Scientist: The target is a C-type lysozyme inhibitor domain-containing protein from Synechocystis: MKNYRSTLLGRPGKIALVALILGSLGLGMPSHGQEAQTYHCSPTETLVIRMVEGSAIEVTLPDGRTVVLPKAESASGAKYSNGSLTVWSKGNTALVEEGGTVKWQDCVKI

The starting design is an 82-residue minibinder: SIMQRKLLKALENIIEEVEGIESDEEVLRVIAGKIEELKENYSEVPDVESIIELLRKARTKAKVLEHLKDYAIVLTFAIRNQ

The two are predicted to dock like this:
Amino acid sequence: MKNYRSTLLGRPGKIALVALILGSLGLGMPSHGQEAQTYHCSPTETLVIRMVEGSAIEVTLPDGRTVVLPKAESASGAKYSNGSLTVWSKGNTALVEEGGTVKWQDCVKI
Amino acid sequence: SIMQRKLLKALENIIEEVEGIESDEEVLRVIAGKIEELKENYSEVPDVESIIELLRKARTKAKVLEHLKDYAIVLTFAIRNQ
Repeated sequence: MKNYRSTLLGRPGKIALVALILGSLGLGMPSHGQEAQTYHCSPTETLVIRMVEGSAIEVTLPDGRTVVLPKAESASGAKYSNGSLTVWSKGNTALVEEGGTVKWQDCVKI
Repeated sequence: SIMQRKLLKALENIIEEVEGIESDEEVLRVIAGKIEELKENYSEVPDVESIIELLRKARTKAKVLEHLKDYAIVLTFAIRNQ
């Protein structure tokens, strides 16, 4: 049974207006973290580190994942790890390891 | 620095030696000697006292290796960024 009504009704003005109003009210409410530090790991790969509660970080990886990592004990610089994903930072540089493999290295703070 | 590269090689040798030891007690005995060598030969490297303190607190082979490997990774990274 073909129905052009269902195709046309897929874009009613009332639904679009409601979505636009709700979307407008929700825009401009990004994450509360303002201590973000941005690193370039390569010309096309960006690492973002943001301090969060409990001395942990929220990290946005160059592949787009966002992960919260607790602070871990380290002899040099700062280590943050959940057991499988680890971020080290020292001075203006950072490194990311996952599953025992260095994934991003030579990340330099902007 | 040349001293950081020498330290990295020393850490790699210590890691290899510790990996070959099965007993936590033997690891802790061996690492006590290695701590003194690190103090004597590498005291000018800024982070050496911090790794020594972590090694003194470690009570298992696994924890000793964790600290050594973590430090070797960070030191490798530091050398590359000089």

Where do they meet?

Colleague: The site spans target strands carrying Lys79, Trp88, Lys90 and Leu95, and loops carrying Glu73 to Gly77, Gln105 and Asp106. The binder faces it with helices 3 and 4 and the loop before helix 3. All structures and binding changes here are computed predictions, not measurements.

Scientist: What does arginine in place of the binder's Tyr71 do?

Colleague: That variant is predicted to bind more weakly. Tyr71, on helix 4, only grazes the target's Ala75 and Ser76. With arginine the pose is too uncertain to show why.

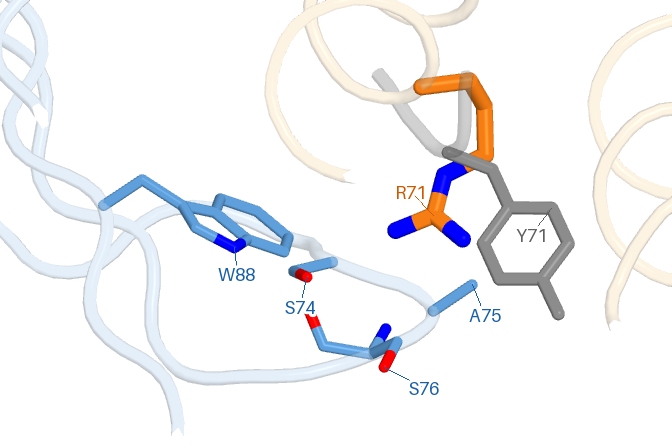
Arginine in place of Tyr71 near target Ser74, Ala75, Ser76 and Trp88, with the old side chain gray, the new one orange and target residues blue. These views use one predicted model apiece and draw its polar contacts as dashes; only those that persist from model to model count as bonds in the text.

Scientist: And glutamate in place of Pro46?

Colleague: Predicted binding is tighter, so this becomes the incumbent, the design later swaps build on. The loop proline has no lasting target contact, whereas glutamate forms a salt bridge with the target's Lys90, already a partner of binder Asp47. A second negative charge probably suits that lysine. Binder Phe77 also trades contact with target Ala94 for Val102.

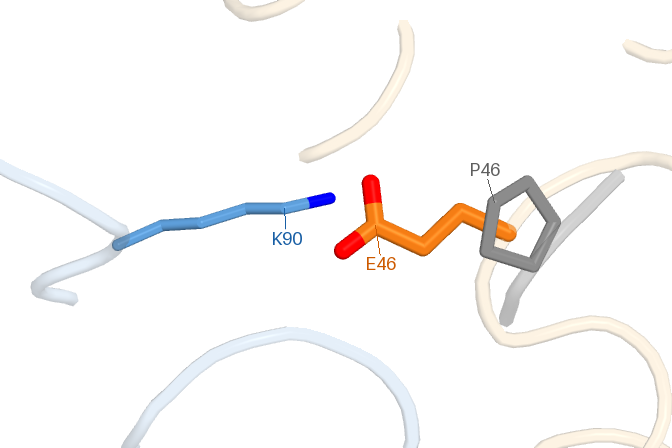
Glutamate in place of Pro46 near target Lys90, with the old binder laid onto the new pose.

Scientist: What about arginine in place of Ala72?

Colleague: It is predicted to bind more weakly than the incumbent. Neither residue at this helix 4 position steadily touches the target. Binder Phe77 loses target Val102, but the contacts offer no clear explanation.

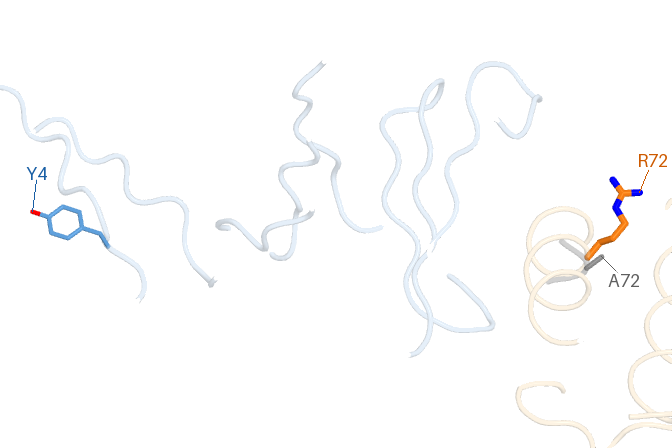
Arginine in place of Ala72, with target Tyr4.

Scientist: Leucine in place of Ile51, on helix 3?

Colleague: This variant is predicted to bind more tightly and becomes the incumbent, keeping Glu46. Isoleucine rests against the target's Ala75, while leucine only brushes it, and binder Phe77 loses target Val102 here too. The contacts don't account for the gain.

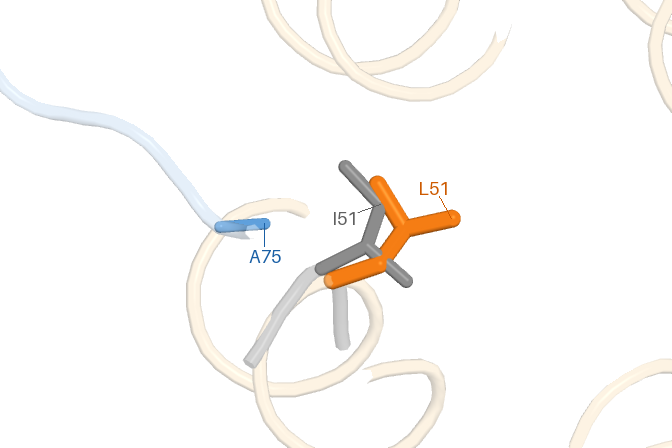
Leucine in place of Ile51, beside target Ala75.

Scientist: How does asparagine in place of Asp47 fare?

Colleague: Predicted binding is far weaker. Both loop residues lie against the target's Ser76 and hydrogen-bond to it, but neutral asparagine loses the salt bridge to target Lys90. Since their shapes are so similar, the charge is probably what matters.

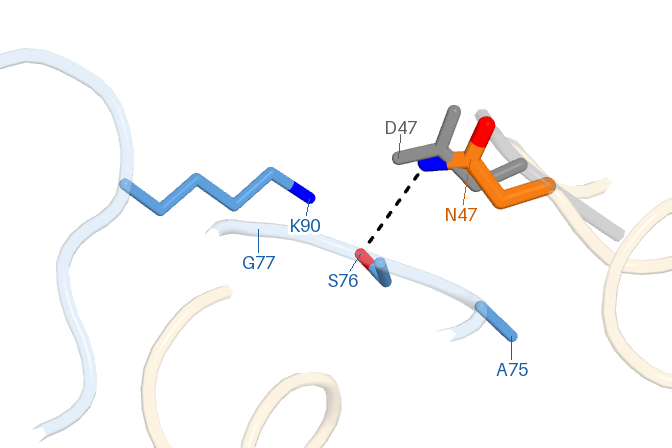
Asparagine in place of Asp47, with target Ala75, Ser76, Gly77 and Lys90.

Scientist: And tyrosine in place of Ser50?

Colleague: It is predicted to bind much more weakly. Either residue on helix 3 meets the target's Ala75, so the ring adds bulk without finding another partner. Space beside that loop may be limited, though the contacts don't establish this.

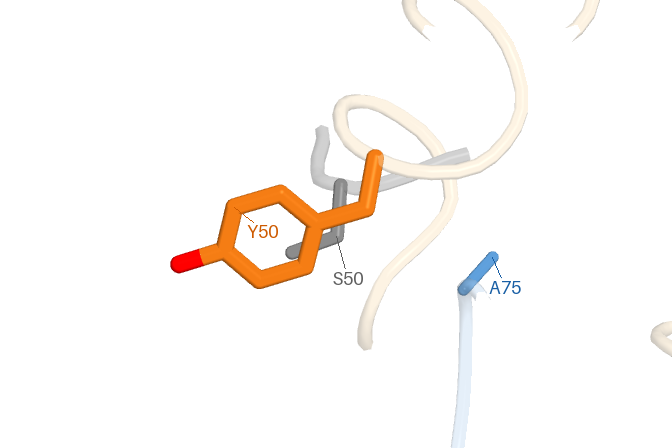
Tyrosine in place of Ser50, beside target Ala75.

Scientist: What happens with arginine in place of Phe77?

Colleague: Modelled binding weakens sharply. In the incumbent, this helix 4 phenylalanine lies against the target's Leu95 and Gln105. Arginine keeps Leu95 and hydrogen-bonds to the backbone of target Ala94, but that may not repay the cost of bringing a charge onto a largely nonpolar patch.

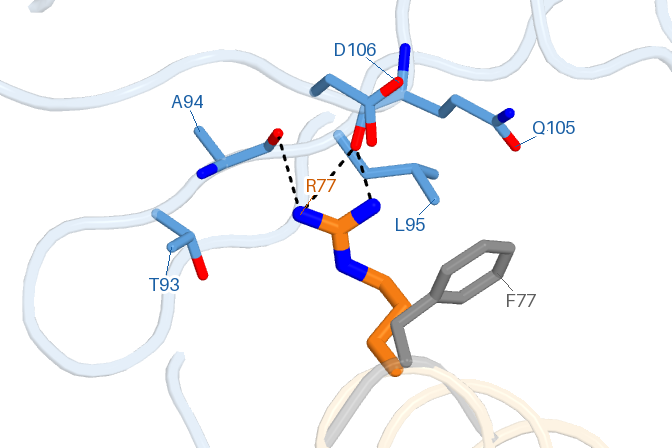
Arginine in place of Phe77 near target Thr93, Ala94, Leu95, Gln105 and Asp106, with the old binder laid onto the new pose.

Scientist: Leucine in place of Val18?

Colleague: Predicted binding is essentially unchanged, so valine stays. Neither residue at this helix 1 position has a steady contact with the target.

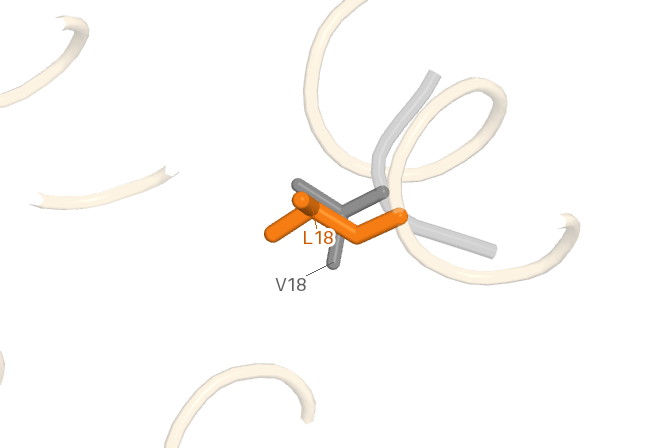
Leucine in place of Val18, with no target residue close enough to draw.

Scientist: What about tryptophan in place of Asp70?

Colleague: That variant is predicted to bind far more weakly. From helix 4, aspartate touches the target's Trp88 and forms a salt bridge with its Lys79. Tryptophan touches both and reaches target Thr86, Leu95 and Glu97, but the bridge disappears, and binder Tyr71 and Val74 lose target Ser76. Broader contact apparently cannot offset those losses.

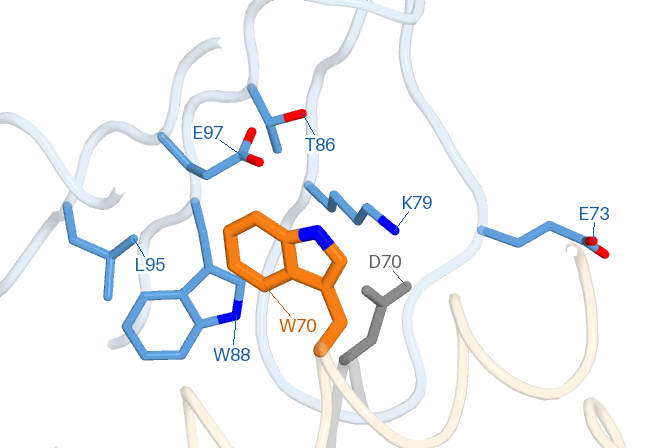
Tryptophan in place of Asp70, with target Glu73, Lys79, Thr86, Trp88, Leu95 and Glu97.

Scientist: On helix 3, what does phenylalanine in place of Leu54 do?

Colleague: It is predicted to bind about as tightly, so leucine stays. Both cover the target's Glu73, Ser74 and Ala75. Binder Ser50 gains a hydrogen bond to the backbone of Ala75, and binder Phe77 reaches target Trp88 and Lys90, without evident net benefit.

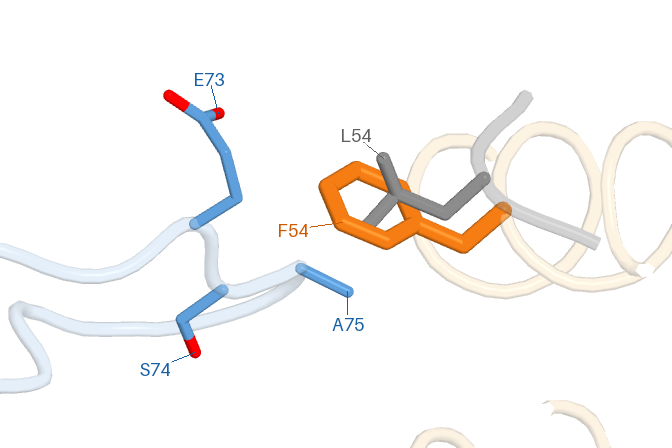
Phenylalanine in place of Leu54, beside target Glu73, Ser74 and Ala75.

Scientist: And asparagine in place of Leu54?

Colleague: The prediction is much weaker binding. Asparagine only skims the target's Ser74 and Ala75, and the pose shifts, with binder Phe77 now touching target Trp88. A small polar side chain seems unable to seat this loop as leucine does.

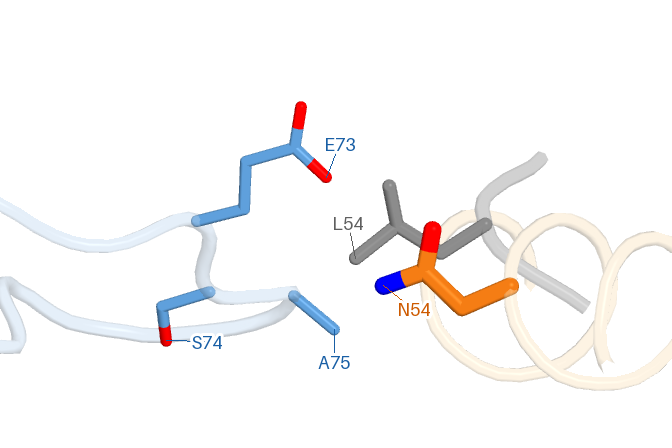
Asparagine in place of Leu54, beside target Glu73, Ser74 and Ala75.

Scientist: Glutamate in place of Leu54?

Colleague: This too is predicted to bind far more weakly. Leucine's packing gives way to a negative charge near the target's Glu73, which probably repels it. Together, the swaps here suggest a need for a sizeable hydrophobic side chain.

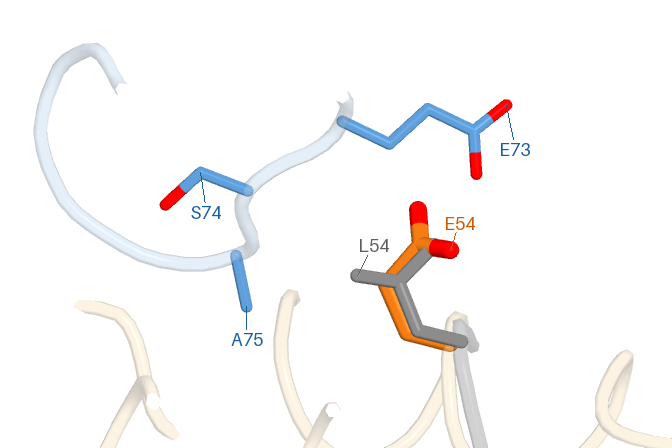
Glutamate in place of Leu54, beside target Glu73, Ser74 and Ala75.

Scientist: How about isoleucine in place of Tyr71?

Colleague: Binding is predicted to weaken. In the incumbent, tyrosine rests on the target's Ser76, whereas isoleucine just grazes target Ala75. The shorter, branched side chain may lack the reach.

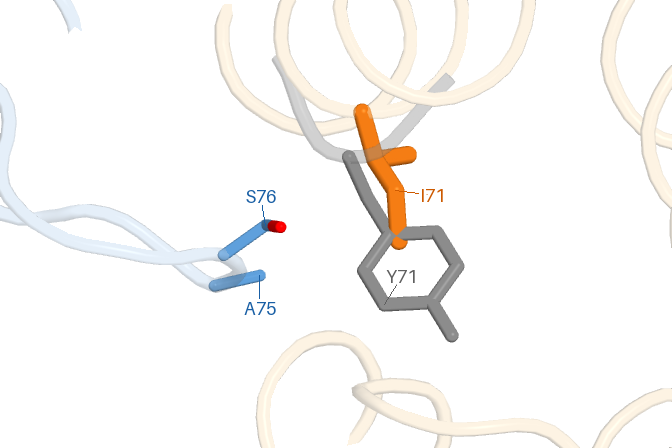
Isoleucine in place of Tyr71, near target Ala75 and Ser76.

Scientist: And tyrosine in place of Arg80?

Colleague: It is predicted to bind more weakly. Near the end of helix 4, arginine hydrogen-bonds to the target's Gln105 and forms a salt bridge with its Asp106. Tyrosine holds neither, suggesting that this loop prefers a long, positively charged partner.

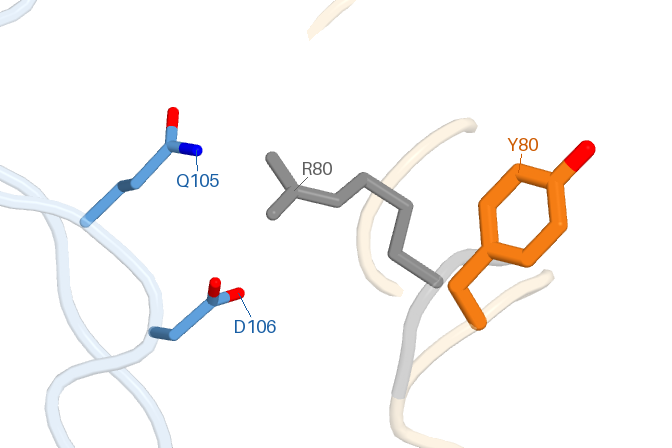
Tyrosine in place of Arg80, near target Gln105 and Asp106.

Scientist: What does serine in place of Tyr71 give?

Colleague: A large drop in predicted binding. Like isoleucine, serine loses the target's Ser76 and scarcely reaches its Ala75. The contacts don't distinguish them, but isoleucine may preserve some useful bulk that serine lacks.

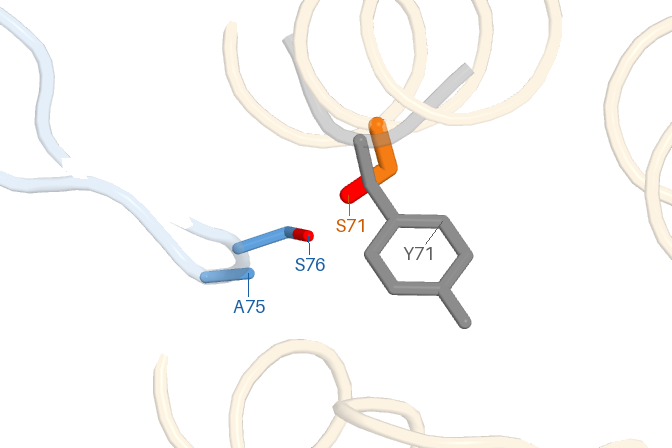
Serine in place of Tyr71, near target Ala75 and Ser76.

Scientist: Methionine in place of Phe77?

Colleague: This variant is predicted to bind far more tightly and becomes the incumbent. Where phenylalanine touches the target's Leu95 and Gln105, methionine settles against its Trp88, Ser89, Thr93, Ala94 and Leu95. A flexible, nonpolar chain probably follows these strands better than a rigid ring, without bringing arginine's charge.

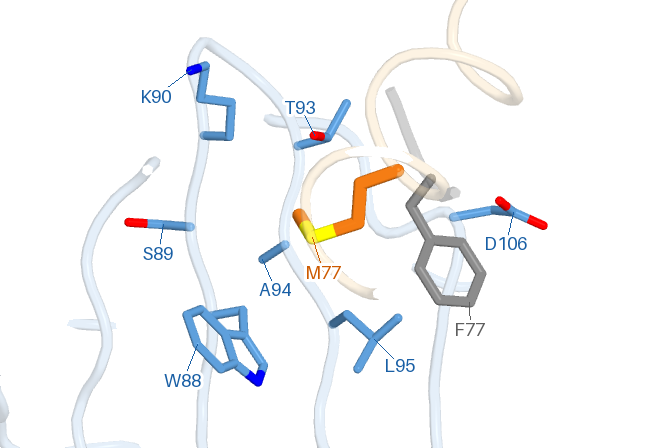
Methionine in place of Phe77, with target Trp88, Ser89, Lys90, Thr93, Ala94, Leu95 and Asp106.

Scientist: What about leucine in place of Val74?

Colleague: Predicted binding is much weaker. Both residues reach from helix 4 to the target's Ser76, Trp88 and Lys90, but with leucine, binder Ile73 loses target Leu95. The extra carbon may crowd a close fit and disturb its neighbour.

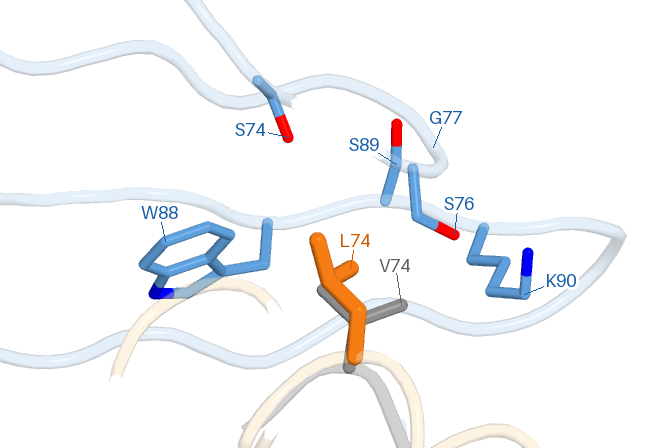
Leucine in place of Val74, with target Ser74, Ser76, Gly77, Trp88, Ser89 and Lys90.

Scientist: And valine in place of Ile73?

Colleague: There is little change in predicted binding, so the incumbent stands. Both helix 4 residues contact the target's Trp88 and Leu95, so isoleucine's extra carbon appears dispensable.

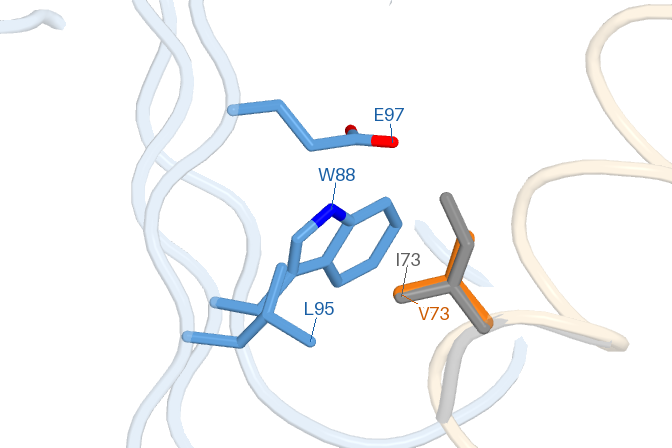
Valine in place of Ile73, near target Trp88, Leu95 and Glu97.

Scientist: Which design ranks highest overall?

Colleague: The one with glutamate in place of Pro46, leucine in place of Ile51 and methionine in place of Phe77. It is predicted to bind far more tightly than the start, with a confidently modelled interface. Its sequence is: SIMQRKLLKALENIIEEVEGIESDEEVLRVIAGKIEELKENYSEVEDVESLIELLRKARTKAKVLEHLKDYAIVLTMAIRNQ

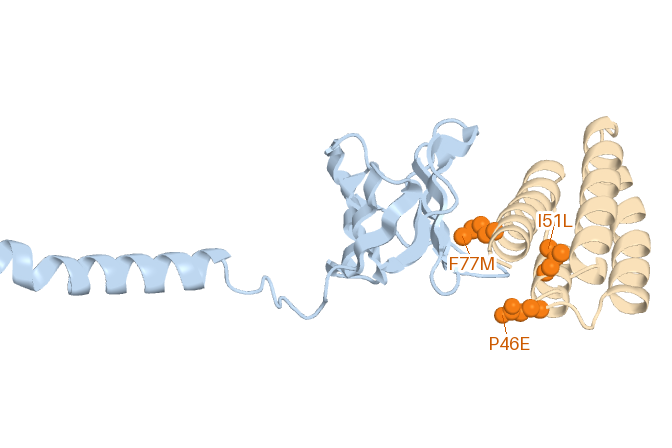
The whole final complex, with the target pale blue, the binder pale orange and side chains that differ from the start as orange spheres.

Scientist: So what does this target want from a binder?

Colleague: The predictions favor a closely fitted nonpolar centre bordered by complementary charges. Over the target's Trp88 and Leu95, that means flexible methionine at binder position 77, compact valine at 74, and isoleucine or valine at 73. Along the target loop from Glu73 to Ser76, they favor leucine or phenylalanine at binder position 54, serine at 50, leucine at 51 and tyrosine at 71.

Around that centre, binder Glu46 and Asp47 pair with target Lys90, binder Asp70 with target Lys79, and binder Arg80 with target Asp106. Binder Lys57 and Glu66 also bridge to target Glu73 and Lys79, respectively, though no variant tests them. The predictions argue against giving up the salt bridges at binder positions 47, 70 and 80, adding bulk at 50 or 74, making 54 polar or acidic, shrinking 71, or putting arginine at 71, 72 or 77.